A small helical protein that is to recognize a larger one has a problem of mixed chemistry to solve. It must cover greasy side chains closely enough to exclude water, yet leave no neighboring polar group buried without a partner. The site in this case, on an archaeal nucleotidyltransferase, was a largely helical surface where aliphatic and aromatic residues lay among serines, threonines and charged groups.

The target had this sequence: MDLPQILSTIQKLDKKKKIKFIVLFGSCVTGNTHPLSDIDMAIYYDAKRNDCFDFQLHVLGSLPENVDVKIFQHLPTLLQNEVIQGTILYSKDSAFTTEQFIKVIKSYQSFSRPFNLYLDTAKGDVVGT

The starting binder, a 74-residue minibinder of four helices, had this one: MFDLLAEIMQEAKDAKSMKSILEKNADKVDPEFFRFLEKAKKHVENTKLSEDDKRIVKAFMKLIRFFAISMKNQ

In silico complex, binder last:
Amino acid sequence: MDLPQILSTIQKLDKKKKIKFIVLFGSCVTGNTHPLSDIDMAIYYDAKRNDCFDFQLHVLGSLPENVDVKIFQHLPTLLQNEVIQGTILYSKDSAFTTEQFIKVIKSYQSFSRPFNLYLDTAKGDVVGT
Amino acid sequence: MFDLLAEIMQEAKDAKSMKSILEKNADKVDPEFFRFLEKAKKHVENTKLSEDDKRIVKAFMKLIRFFAISMKNQ
């Protein structure tokens, strides 16, 4: 099952249209002891915790064993930080997705510090020309 | 292009403020700016920032591109 087929399956299972975004994240290059998790997806499912859990289980039961699915808003901050490194495959509302990503970035110890360090470094380089 | 990236990094506190900055600078949000973001993202790898800082900076650059493209397709 390729990535478009996986997305189609997930969307068909979302009968009440509660998915706000889907992100492909993680890496299958390392971790040779985990052949069943080549594809990691995080789904923001706009429902109560129990409904999110039920949806997650239903999705996992309908996808190949090499696909893992997590509920984004229930992940610890450290895992959410890994998710935002990934590729947004679907977004129902781009402003909502952007806001959720900014919230994860803001939970990093100091919001502006990494940006200021980068800007100071890049100021002396020829990046912007 | 660097000035626009710097403004977004310094002033965007949420999706609303990022949208406002992108709208104010719509004439500069073009394919050249997106190519610049890719170069900047590659440059991050060669900085002395910590690995965690590099990840955050790159994620934010990708988010800028995502949101900017999404706004133009609306």

Every structure and every effect on binding described here was predicted by computer, and none was measured. Each mutant was made from the best design so far and compared with it, and mutations always refer to the binder.

The first mutant, D52E with F66Q, was strongly disfavored by the calculation. Both positions lay in the binder's fourth helix, where D52 had rested against the target's Y108 and F66 had covered the target's I88, S91, S94 and T97. The mutant could not be placed reliably on the target. Trading a broad nonpolar ring for an amide was a plausible cause, although the longer acid at 52 may have contributed.

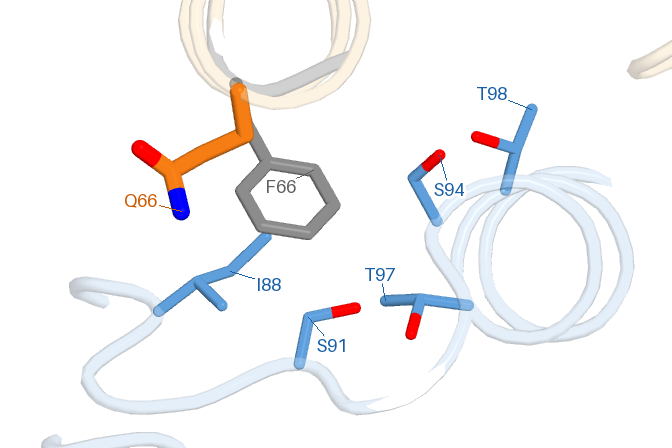
F66Q beside the target's I88, S91, S94, T97 and T98, with the old side chain in gray, the new one in orange and target residues in blue. Only one of the repeated predictions is pictured each time, with dashes for its possible hydrogen bonds; only those that persist from model to model count as bonds in the text.

D14M, made alone, was disfavored. The aspartate sat in the loop between the binder's first two helices and only grazed the target's E99 and I102, yet methionine left the binding mode uncertain. Such faint contacts did not explain the loss.

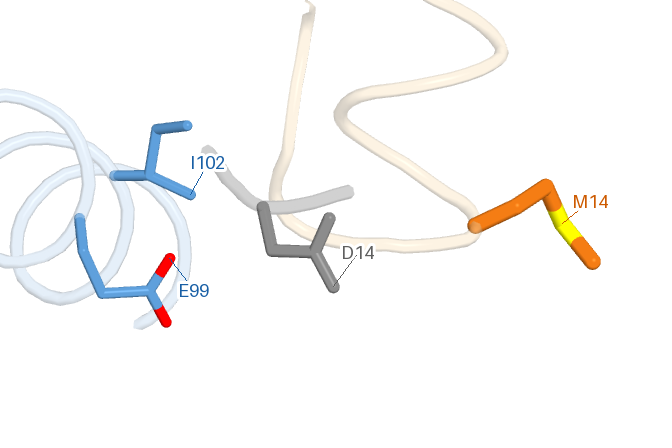
D14M near the target's E99 and I102, with the mutant laid onto the earlier design's pose.

The calculation strongly disfavored A6E combined with F66M. In the binder's first helix, A6 had lain against the target's L119. The mutations put a charge beside that leucine and removed the ring at 66, and no dependable complex emerged. Either could have been responsible.

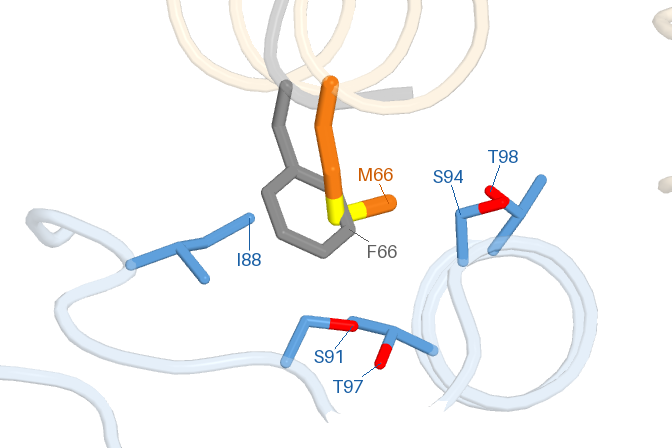
F66M with the target's I88, S91, S94, T97 and T98.

F2M with F67W was also strongly disfavored. The binder's F2, near its amino terminus, had met the target's L119, A122 and K123, while F67 in the fourth helix had lain on the target's S94, A95 and T98. No convincing arrangement was found for the mutant. The indole may have been too large for that spot, but its effect could not be separated from the loss of the ring at 2.

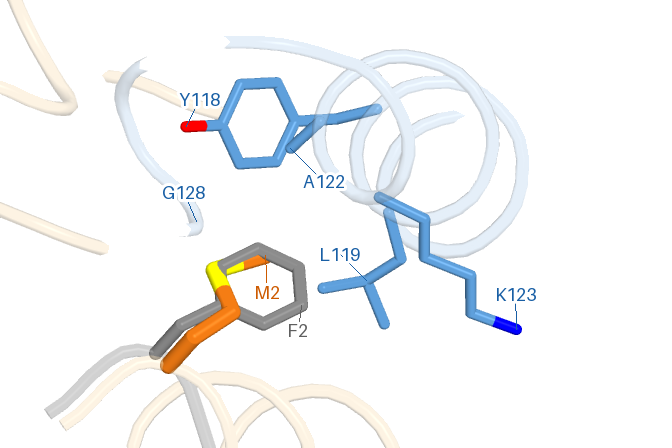
F2M among the target's Y118, L119, A122, K123 and G128.

F67I by itself was strongly disfavored, and again the two proteins had no well-defined complex. Hydrophobicity alone was evidently insufficient here. Isoleucine is shorter than phenylalanine and branches next to the backbone, so it may have failed to reach across the target's S94, A95 and T98.

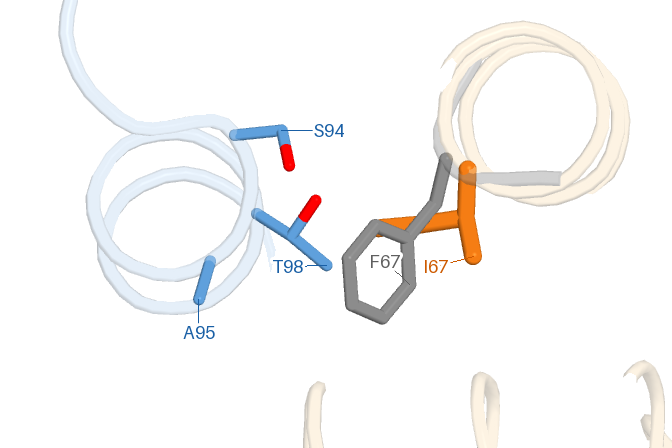
F67I facing the target's S94, A95 and T98.

A59V was favored by the calculation and became the best design so far. In the binder's fourth helix, alanine had touched the target's I84; valine reached Q85 too, and the binder's K62 gained a hydrogen bond to the backbone of the target's I84. The added methyl groups probably filled spare room. The gain came even though the binder's R55 lost its salt bridge to the target's E82, and its F60 and L63 drew away from the target's I105 and T98, respectively.

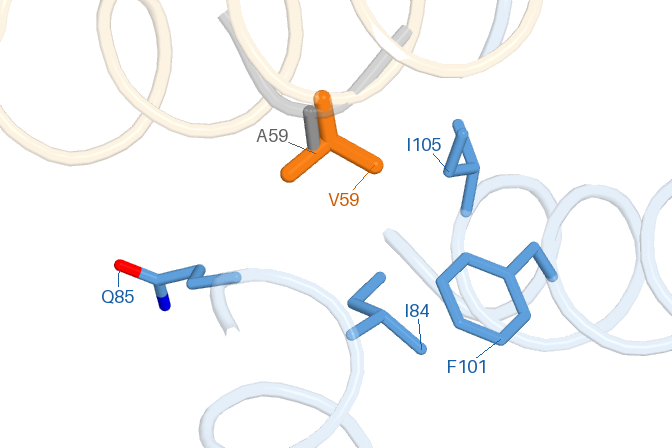
A59V beside the target's I84, Q85, F101 and I105.

D14H together with F66M was disfavored. Histidine, like aspartate, merely brushed the target's E99 and I102. Methionine at 66 held on to the target's I88, S94 and T97 but lost S91, suggesting that a flexible chain covered this patch less fully than a ring. New contacts elsewhere, including a hydrogen bond from the binder's S70 to the target's S94, did not make up for the two mutations.

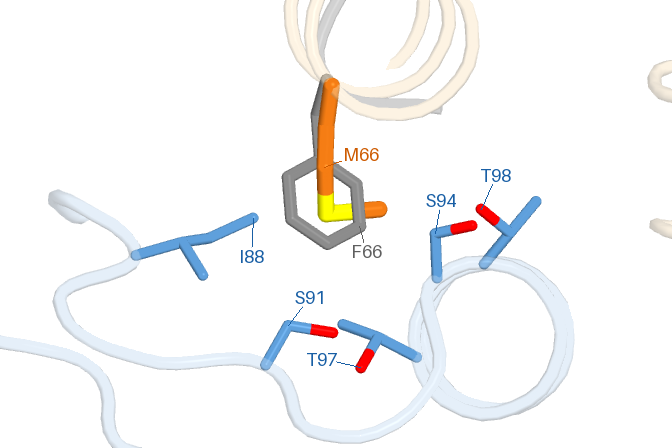
F66M against the target's I88, S91, S94, T97 and T98.

The calculation favored P31D with F34L, and both were carried forward. These positions, in the binder's third helix, made no lasting contact with the target before or after, so the interface offered no explanation. Aspartate often suits the start of a helix, and leucine may have fitted the binder's interior differently, but any benefit to the fold was conjecture and could not be assigned to either mutation.

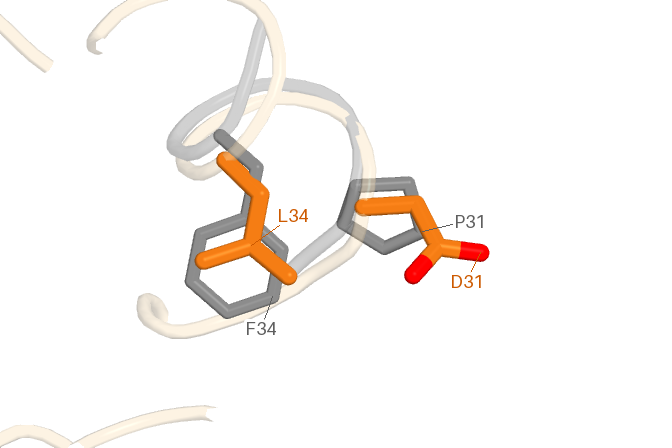
P31D and F34L in the binder, with no target residue near enough to be drawn.

L49I paired with F60L was disfavored. In the loop before the binder's fourth helix, isoleucine kept leucine's contacts with the target's L117 and Y118. Within that helix, F60 had touched both F111 and F115 of the target, whereas leucine reached only F115. The binder's I56 picked up the target's I105, while its F67 lost the target's T98. A thinner aromatic cluster was the likelier cost, though neither mutation was tested alone.

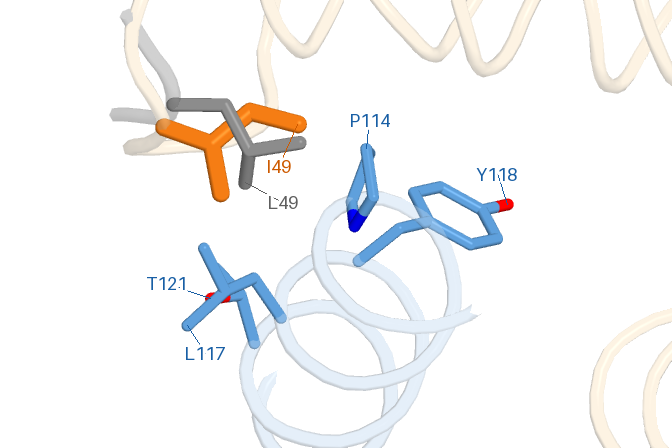
L49I near the target's P114, L117, Y118 and T121.

D14R was strongly disfavored. The aspartate had skimmed the target's E99, I102 and K106, but arginine found no steady partner, even with a glutamate nearby. The surrounding contacts shifted: the binder's A12 and K13 settled against the target's F111, K13 lost its hydrogen bonds to the target's K106 and S112, and the binder's Q10 left the target's L119. This suggested that aspartate mattered through the shape or placement of its loop.

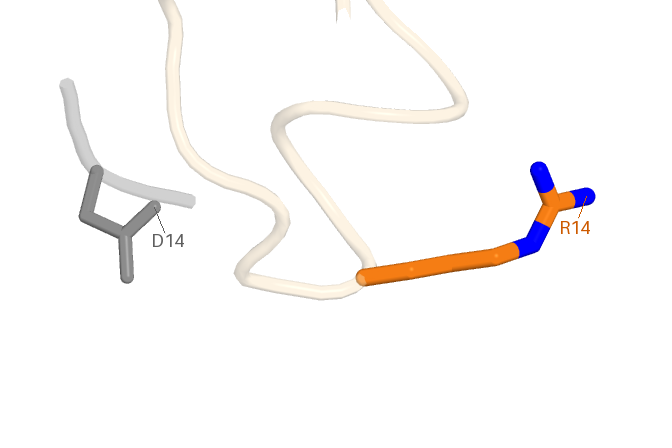
D14R, with the old binder laid onto the new pose and no target residue close enough to be drawn.

Tried again on the best design so far, D14M was disfavored. This time a complex was defined, with methionine lightly touching the target's E99 and I102 but no longer K106. A weak attraction between aspartate and that lysine may have been lost, although the contact was too marginal to establish this.

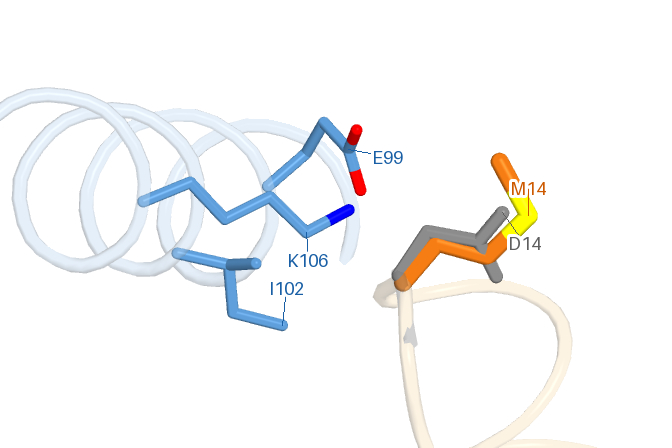
D14M beside the target's E99, I102 and K106.

The calculation strongly disfavored V59R. Valine had been nestled among the target's I84, Q85 and I105, and with arginine there the binder could not be positioned with any assurance. A space that suited a slight enlargement of alanine apparently could not take a long, charged side chain.

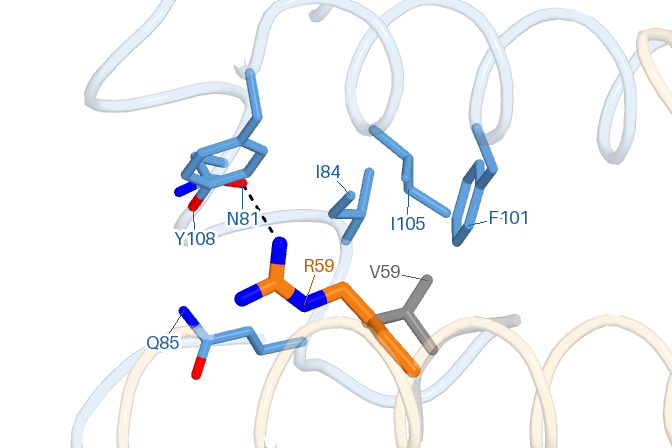
V59R amid the target's N81, I84, Q85, F101, I105 and Y108.

D14Q with L63E was strongly disfavored, and it too yielded no trustworthy complex. The binder's L63, in the fourth helix, had leaned on the target's F101, where a carboxylate would be expected to pay heavily for shedding water. However, other replacements of D14 had been costly on their own, so the glutamate could not take all the blame.

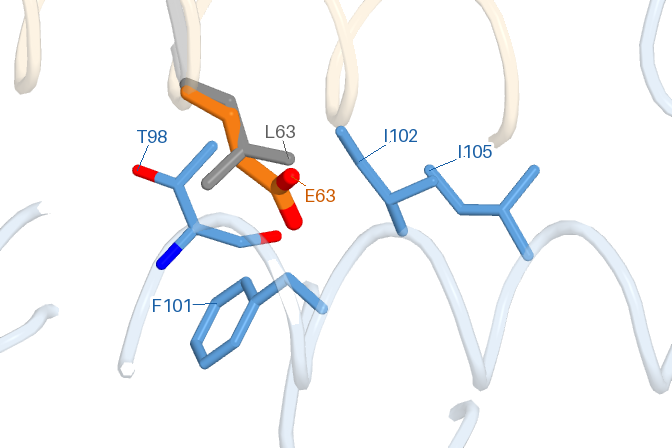
L63E near the target's T98, F101, I102 and I105, with the mutant laid onto the earlier design's pose.

R55I left the calculation essentially indifferent and was not kept. Arginine and isoleucine both lay against the target's Q85 from the early part of the binder's fourth helix. The salt bridge from this position had already disappeared with A59V, which may explain why the charge was dispensable.

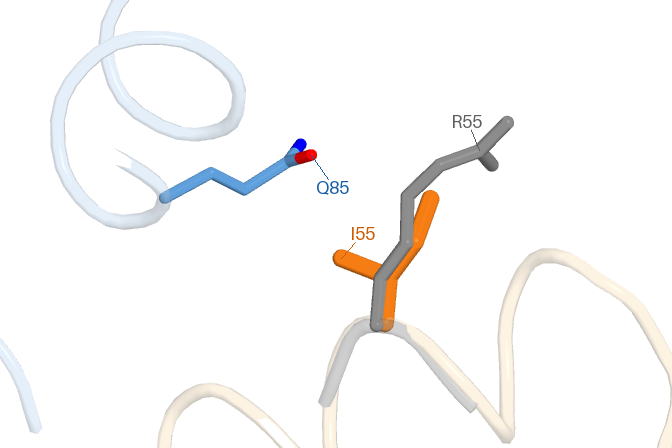
R55I next to the target's Q85.

F66Y was strongly disfavored. Tyrosine stayed on the target's I88 and S94 and formed a hydrogen bond to S91, but it gave up close packing with S91 and T97. The binder's K13 also gained contact with the target's F111. Because this mutation was made alone, it pointed directly to the added hydroxyl, which probably displaced the ring. A new hydrogen bond need not repay lost packing and the cost of stripping water from a polar group.

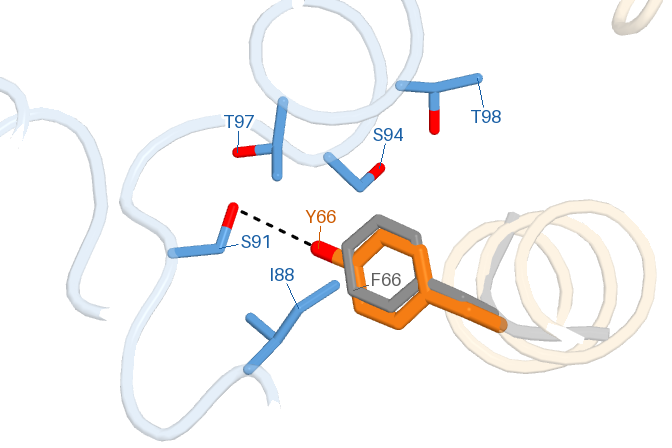
F66Y with the target's I88, S91, S94, T97 and T98.

K13S was neither favored nor disfavored to any clear degree, and lysine was retained. Serine at this binder loop position lost the hydrogen bond to the target's S112 but preserved the backbone hydrogen bond to the target's K106. The side chain therefore seemed to contribute little.

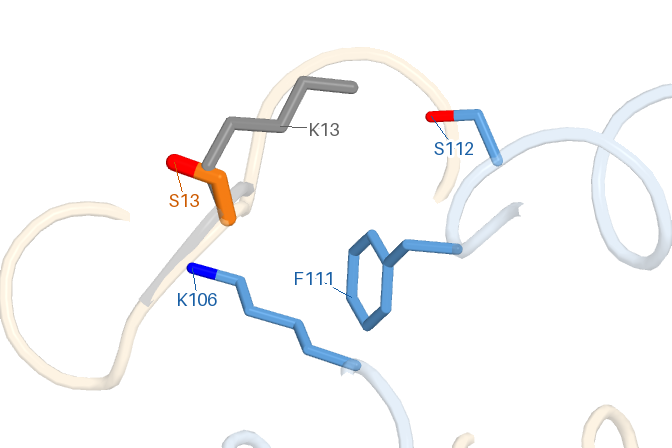
K13S near the target's K106, F111 and S112.

I56T with F67M was favored, giving a new best design so far. In the binder's fourth helix, threonine kept isoleucine's contacts with the target's P114 and F115, added I105 and Q109, and hydrogen-bonded to Q109. Its methyl and hydroxyl groups seemed well matched to this partly polar spot. Methionine preserved the contacts of F67 with the target's S94, A95 and T98, perhaps because it is longer and more pliable than isoleucine and slimmer than tryptophan. Elsewhere, the binder's L63 regained the target's T98, and its K13 lost the bond to the target's S112. Neither mutation could be credited separately.

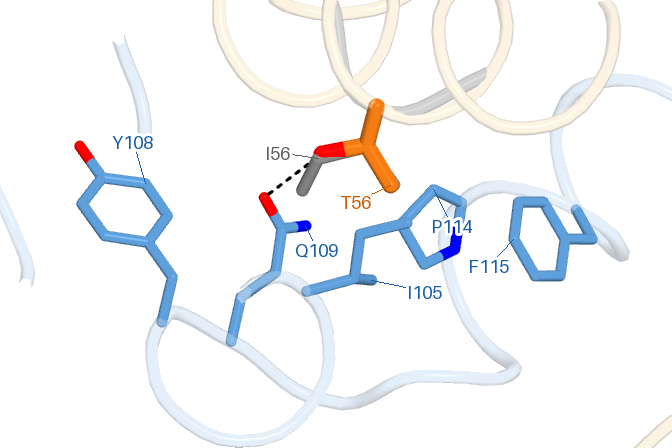
I56T among the target's I105, Y108, Q109, P114 and F115.

The calculation strongly disfavored V57M with F66Y. Methionine in the binder's fourth helix added the target's F115 to valine's contacts with P114 and Y118, but the binder's T56 lost F115 and its T47 lost the target's T121. Tyrosine again bonded to the target's S91 while leaving T97. Since F66Y had been very costly alone, it could have accounted for the result, leaving the effect of V57M unknown.

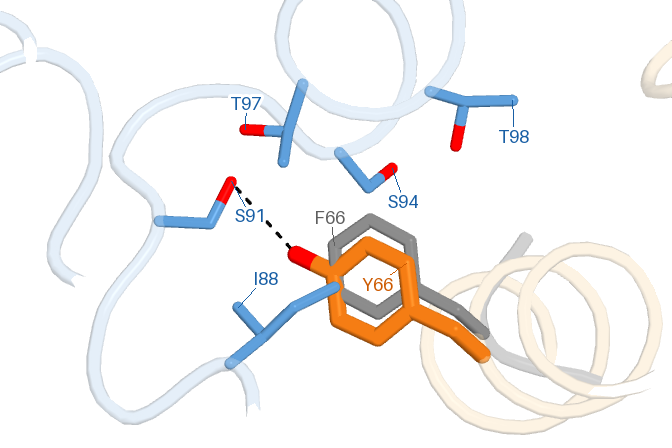
F66Y facing the target's I88, S91, S94, T97 and T98.

The best design overall carried P31D, F34L, I56T, A59V and F67M. The calculation strongly favored it over the starting binder and predicted its interface with confidence.

Its sequence was: MFDLLAEIMQEAKDAKSMKSILEKNADKVDDEFLRFLEKAKKHVENTKLSEDDKRTVKVFMKLIRFMAISMKNQ

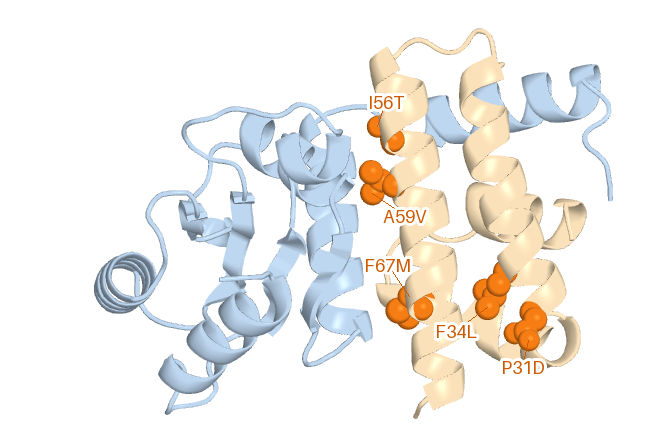
The whole final complex, with the target in pale blue, the binder in pale orange and the side chains that differ from the start as orange spheres.

The predictions favored a binder whose fourth helix presented closely fitted, mostly nonpolar side chains. They preferred phenylalanine at 66 over the target's I88, S91, S94 and T97, and a compact valine at 59 against the target's I84 and Q85. Phenylalanine or methionine served at 67. On the evidence of paired mutations, they also favored leucine at 63 against the target's F101, phenylalanine at 60 against the target's F111 and F115, and threonine at 56 beside the target's Q109.

Around this core, the binder's F2, A6, M9, V44, L49, V57 and M61 covered the target's hydrophobic stretch from P114 to A122. The binder's K62 bonded to the target's backbone from I84 to G86, and its D53 paired with the target's Q109 and R113. These contacts were modelled but never tested singly. The side chains at binder positions 13 and 55 tolerated the changes tried, whereas every mutant lacking D14 was disfavored, despite that residue's faint contacts. Above all, the predictions argued against replacing that aspartate, putting charge into the closely packed positions, shortening and branching the side chain at 67, or exchanging the fit of the ring at 66 for a hydrogen bond.